Substitutions in a minibinder against a clostridial RWD domain-containing protein

The starting design is a helical minibinder of 85 residues, lying mainly against a helix of an RWD domain-containing protein from Clostridia.

Target sequence: MTFSVDLIKEKSVDPFFQLNVSVYGQNIKVTNAKVEVLRRPPKVSFTYPDELKNVLLPTEQKKLELEILNKIVEHIIETSDKDHTNATAF

Starting design: QSLYEVLIDELAYFADGGSEEIVEYLRELARGEDPRARARALYVLIKLEKDRREARRYMEELLRAAREVSPRLYRFLRRLRRRIF

Predicted starting complex, target first:
Amino acid sequence: MTFSVDLIKEKSVDPFFQLNVSVYGQNIKVTNAKVEVLRRPPKVSFTYPDELKNVLLPTEQKKLELEILNKIVEHIIETSDKDHTNATAF
Amino acid sequence: QSLYEVLIDELAYFADGGSEEIVEYLRELARGEDPRARARALYVLIKLEKDRREARRYMEELLRAAREVSPRLYRFLRRLRRRIF
């Protein structure tokens, strides 16, 4: 199972993030599904469009959500680092 | 506690209780081409790992990845090693 996750920067301002998600696997092909995330730690809420509902096994969904959160973390670090000398952001 | 640490703790908290499949996925990310992504994955693995010897091995891989990223990240994570181990 392969995931492609791209954060939509112009629609993503903490705590709200929107991502383009594509999923490819045996008998599964979903392209450019829009997933919305509301990040209010310790809670993170995912809103899946219909084309991703009931498509993934629980373990597969956990992997996807981890990859989405990783992209969100990457984005927060990048947008918080306005000085190239802030290496601790990475 | 730095922003980096806070965000990685969040990822680890989300991944905690994950199956061996989730841990293996993190190991795949730790072998990737992007040293920044490798470092994030390795740091999460350290937070999840209960075996101190294995966590120390991940830390050494983390420091190698950090060297590829920047001297500042390397020095920061070297200090983190001292706090943990």

All structures and changes in binding described here are computed, and none has been checked by experiment.

Binder helix 1 lays L7, L11, F14 and A15 along a hydrophobic strip that includes target L66, L69, V73, I76 and I77, while its E10 pairs with target R39 on a strand. Helix 2 meets a more polar surface around target K62, K63 and E67. Binder R40 reaches target N70 and E74, and binder Y4, V69, R72 and L73 gather around the target's C-terminal end.

1. The thing to know about Y4H is that it is predicted to weaken the interaction. The tyrosine, early in helix 1, rests against target A89 and F90, whereas the histidine cannot be placed reliably. A smaller, more polar ring may suit these nonpolar neighbours less well. The starting design remains the current lead.

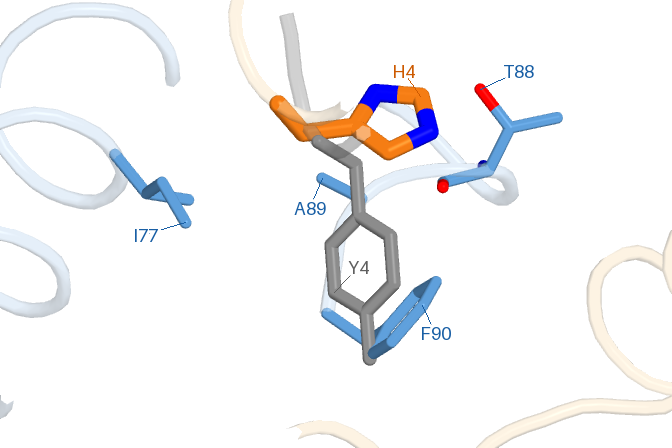
Y4H near target I77, T88, A89 and F90, with the old side chain in gray, the new one in orange and target residues in blue. Only one of the repeated predictions is pictured each time, with dashes for its possible hydrogen bonds; the description keeps to bonds found in a majority of the models.

2. If L29K is introduced, the computed verdict is a large improvement in binding. The leucine on helix 2 has no lasting contact with the target, but the lysine forms a salt bridge with target E67. That charge pairing is the likeliest reason, although binder F76 also settles against target F90. This design becomes the current lead.

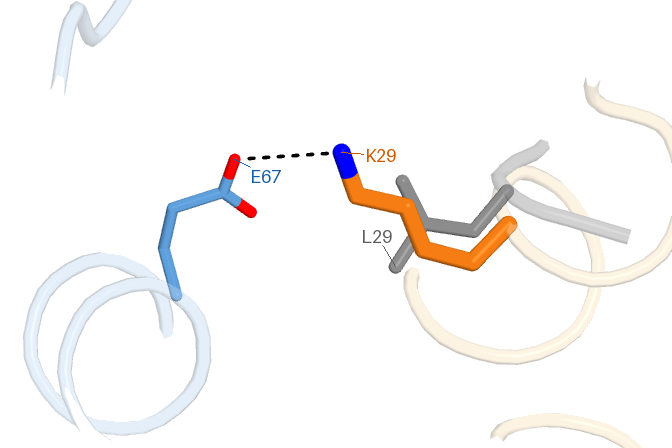
L29K beside target E67.

3. The A15L design, set against the current lead, is predicted to be a much weaker binder. The alanine's methyl group on helix 1 sits against target L66, and the leucine finds no well-defined position. The helices probably approach too closely here to admit a larger side chain, and alanine stays.

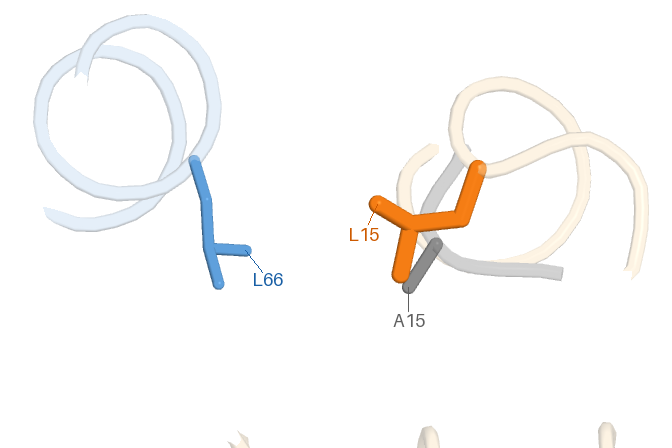
A15L beside target L66.

4. Introducing F14Y is expected to lower binding. Both rings lie among target F46, K62, E65, L66 and L69, with a backbone hydrogen bond to K62, and the tyrosine adds a hydrogen bond to target E65. Fitting a hydroxyl into this crowded, largely nonpolar site may cost more than the bond returns. The substitution is dropped.

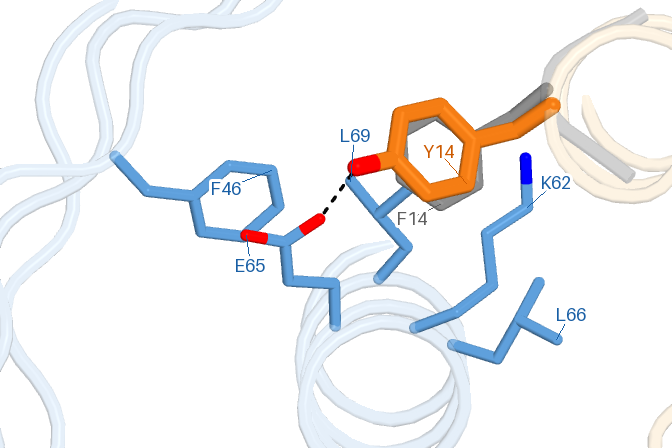
F14Y among target F46, K62, E65, L66 and L69.

5. With I8F, the binder is modelled to hold the target more firmly. The isoleucine on helix 1 only grazes target V73, and the ring brushes both V73 and I77. Elsewhere, binder L11 meets target N70 and binder R36 pairs with target E78, while binder R40 loses its salt bridge to target E74 and binder L73 and F76 leave target F90. The benefit may come from this wider resettling, since the ring's own contacts are light. F8 is carried forward.

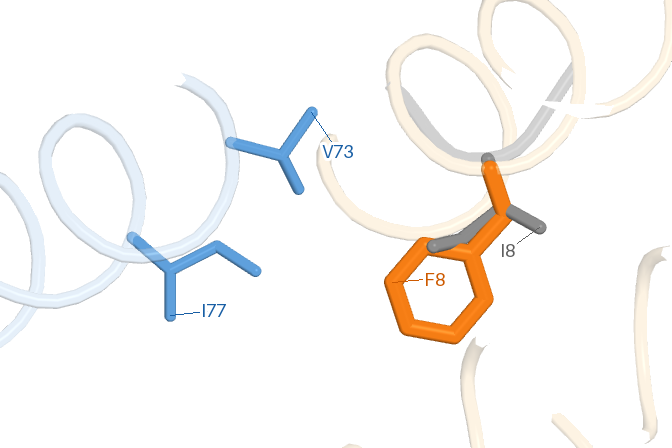
I8F near target V73 and I77.

6. When I22Y is introduced into the current lead, predicted binding is greatly weakened. The isoleucine on helix 2 leans on target K62, and the tyrosine spreads to target K63 and L66 as well. However, the contacts just gained by binder L11 and R36 disappear, which suggests that the bulky ring disturbs how the binder sits. Isoleucine is kept.

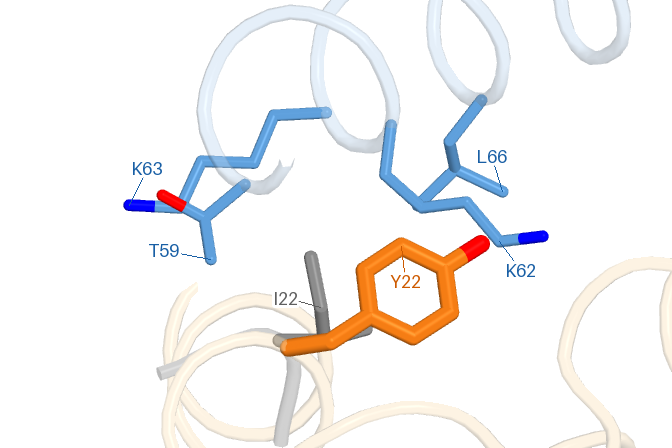
I22Y with target T59, K62, K63 and L66.

7. The point about R72Y is that it leaves the predicted interaction about where it is. In the current lead, this helix 5 arginine forms a salt bridge with target D81, whereas the tyrosine merely skims target N86. The bridge seems to contribute little, as is common for charge pairs at an interface's edge. The lead is unchanged.

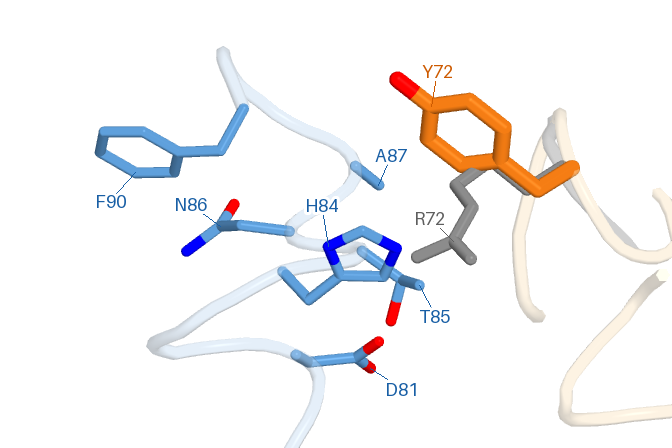
R72Y near target D81, H84, T85 and N86.

8. If Y25M is introduced, the prediction is no real change in binding. Methionine preserves this helix 2 position's packing against target K63, L66 and E67 but gives up the hydrogen bond to E67, while binder I22 picks up target K63. The hydrogen bond appears dispensable. With nothing gained, tyrosine stays.

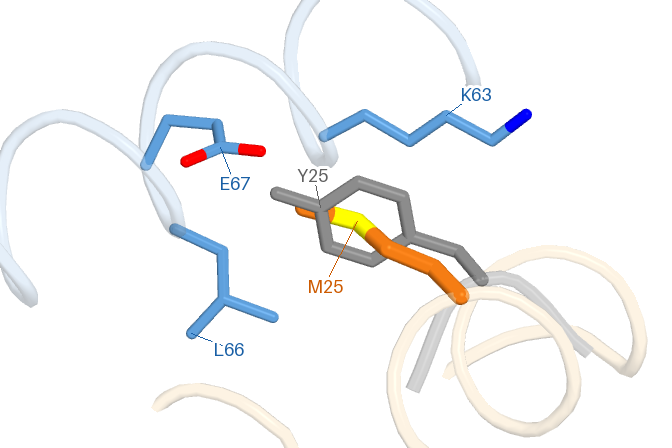
Y25M beside target K63, L66 and E67.

9. The F14V design, compared with the current lead, is a stronger predicted binder. Valine keeps the backbone hydrogen bond to target K62 and the packing against F46, E65, L66 and L69, trading side-chain contact with K62 for target V44. Binder V6 now reaches target P41, and binder E10 reaches target P42 and V44, although binder R36 loses target E78. The smaller side chain plausibly lets helix 1 settle nearer the target's strands and loop. This is the new lead.

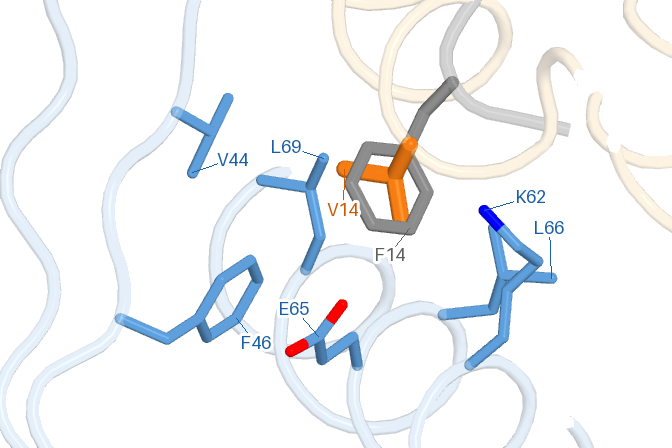
F14V among target V44, F46, K62, E65, L66 and L69.

10. Introducing E21T is expected to leave binding intact. The glutamate on helix 2 touches target T59 and forms a salt bridge with target K63. Threonine retains only T59, and binder I22 also loses touch with K63, so this charge pair apparently matters little. The lead keeps E21.

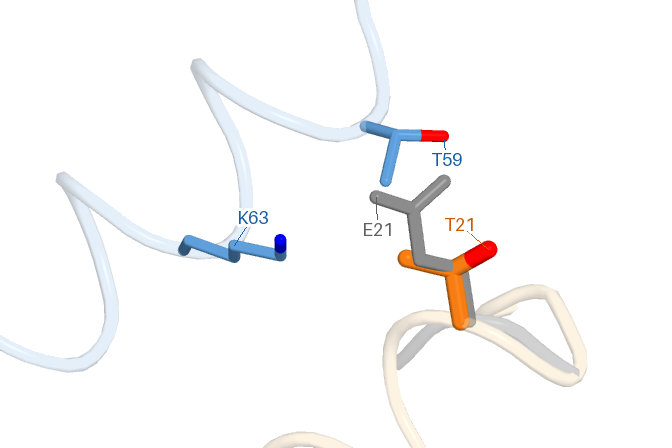
E21T beside target T59 and K63.

11. With E10L, the binder is predicted to hold the target less firmly. The glutamate lies along target R39, P41, P42 and V44 and pairs with the arginine's charge. Leucine covers similar ground, with target K43 in place of V44, but cannot form the salt bridge, which is probably the main cost. Binder L7 gains target R39, while binder Y13 and V14 lose target P42 and V44 respectively. Glutamate stays.

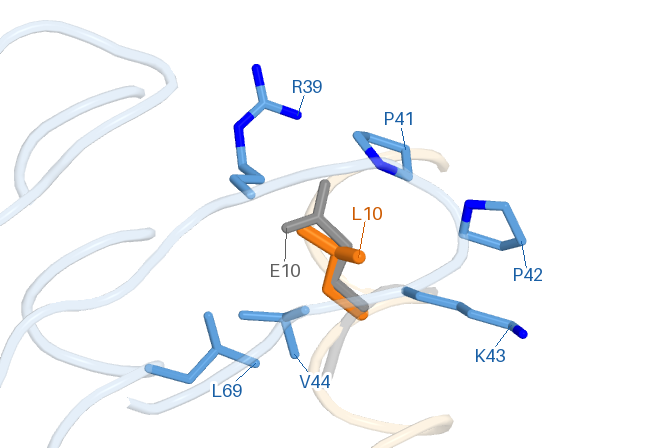
E10L near target R39, P41, P42, K43 and V44.

12. When Y25W goes into the current lead, computed binding is essentially unchanged. The tyrosine rests on target K63 and L66 and hydrogen-bonds to E67, and the tryptophan lies against the same residues without that bond. There seems to be room for a larger ring but no reward for it, and it is not adopted.

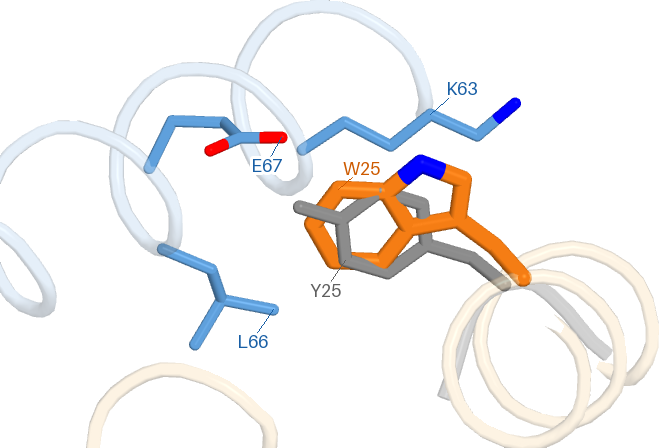
Y25W beside target K63, L66 and E67.

13. The thing to know about A15Y is that it sharply weakens the predicted interaction. Alanine's contact with target L66 goes, and the tyrosine finds no stable partner. Binder E10 also loses target P42, and binder L11 loses target N70 and V73. As with leucine, bulk is the likely problem, here apparently levering helix 1 away. A15 is retained.

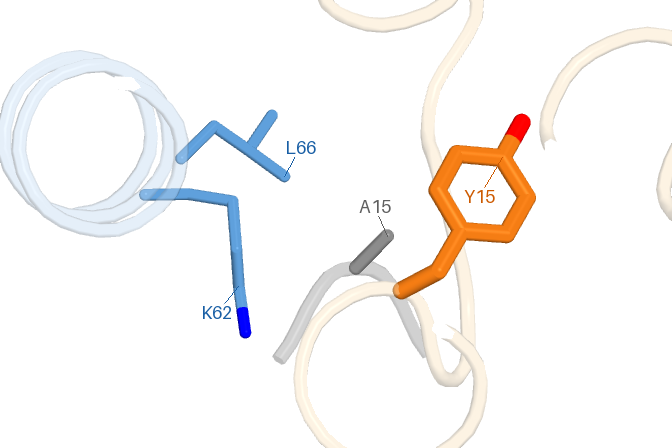
A15Y near target K62 and L66.

14. If E10Y is introduced, the computed verdict is severely impaired binding. The tyrosine hydrogen-bonds to target R39 and extends the glutamate's footprint to target K43 and L69. Yet the salt bridge is gone, and binder V6, Y13 and V14 lose their contacts with target P41, P42 and V44. Added bulk probably compounds the loss of charge, and the design is set aside.

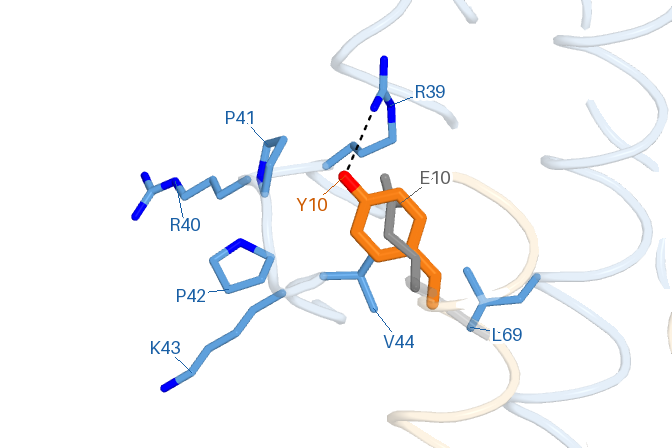
E10Y among target R39, P41, P42, K43, V44 and L69.

15. The Y4E design, set against the current lead, is a weaker predicted binder. In this lead the tyrosine lies against target I77, while the glutamate lies toward target T88 and F90 instead. Taken with the histidine result, this suggests that the position benefits from a broad, mostly nonpolar side chain. Y4 stays.

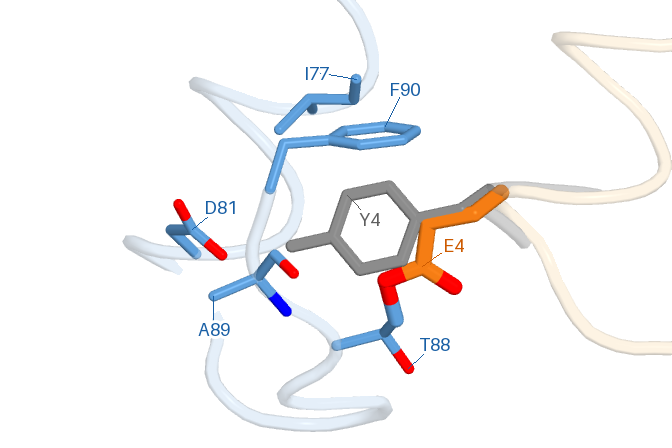
Y4E near target I77, T88 and F90.

16. Introducing S19N is expected to leave binding much as it is. The serine, in the loop between binder helices 1 and 2, makes only glancing contact with target T59, and the asparagine forms a hydrogen bond to it. That bond may simply replace one with water. The lead keeps serine.

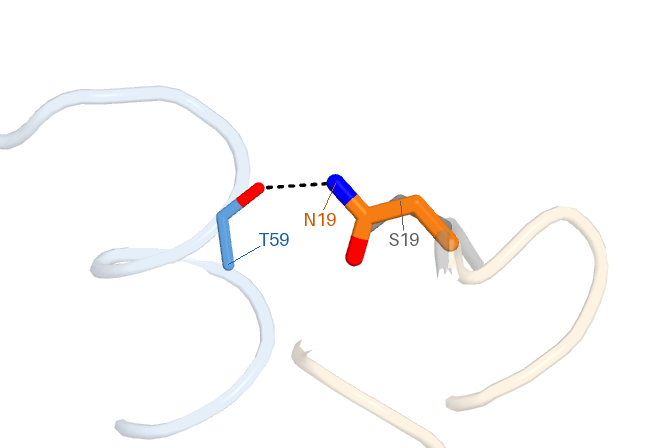
S19N beside target T59.

17. With E10N, the binder's modelled hold on the target is weaker. Asparagine hydrogen-bonds to target R39 and the backbone of target P42 and still touches V44, but it lacks the glutamate's salt bridge and much of its packing. Nonpolar, aromatic and neutral polar replacements all fall short, which points to the negative charge as the important feature. E10 is kept.

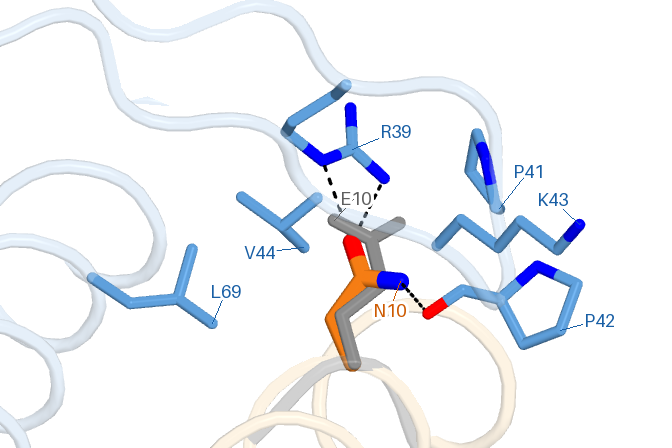
E10N near target R39, P42 and V44.

18. When Y25A is introduced into the current lead, predicted binding is left essentially unchanged. Alanine gives up the contact with target L66 and the hydrogen bond to target E67, and scarcely reaches target K63. The contacts do not explain so mild a result, but it agrees with the indifference to methionine and tryptophan. The lead stands.

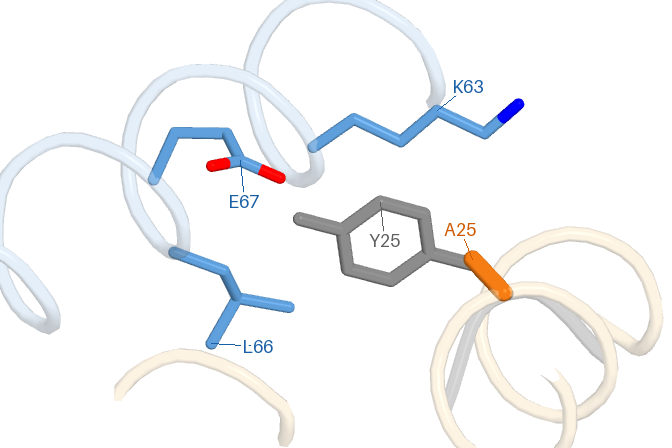
Y25A beside target K63, L66 and E67.

The best of the series is design 9, which carries I8F, F14V and L29K. It is predicted to bind far better than the start, and its interface is modelled with confidence.

Final design: QSLYEVLFDELAYVADGGSEEIVEYLREKARGEDPRARARALYVLIKLEKDRREARRYMEELLRAAREVSPRLYRFLRRLRRRIF

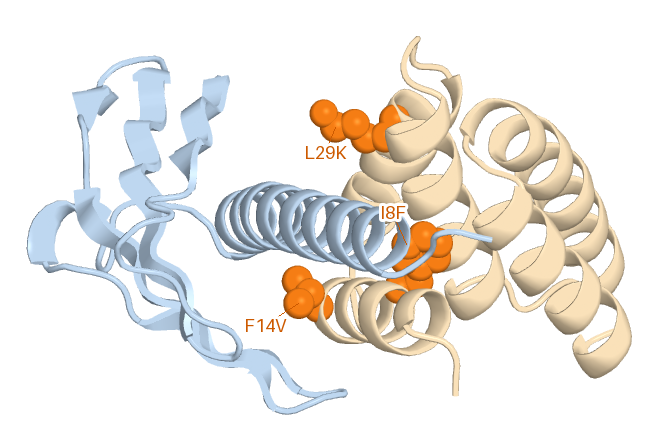
The whole final complex, with the target in pale blue, the binder in pale orange and the side chains of I8F, F14V and L29K as orange spheres.

Against this target, the predictions favor a closely seated helix 1, with binder L7 and L11 on the hydrophobic strip from target L66 to I77. Aromatic side chains suit binder positions 4 and 8, near target V73 and I77. Near target L66 the preference is for small ones: valine over an aromatic ring at position 14, and alanine at 15. Flanking this strip, the favored charges are a glutamate at binder position 10 facing target R39 and a lysine at 29 facing target E67.

Binder positions 19, 21, 25 and 72 tolerate the replacements tried, even when a hydrogen bond or salt bridge is lost. The predictions argue against bulk at 15 or 22, tyrosine at 14, a neutral residue at 10, and histidine or glutamate at 4. They also caution against judging a side chain by how much it touches, since its new contacts can come at the expense of others along the interface.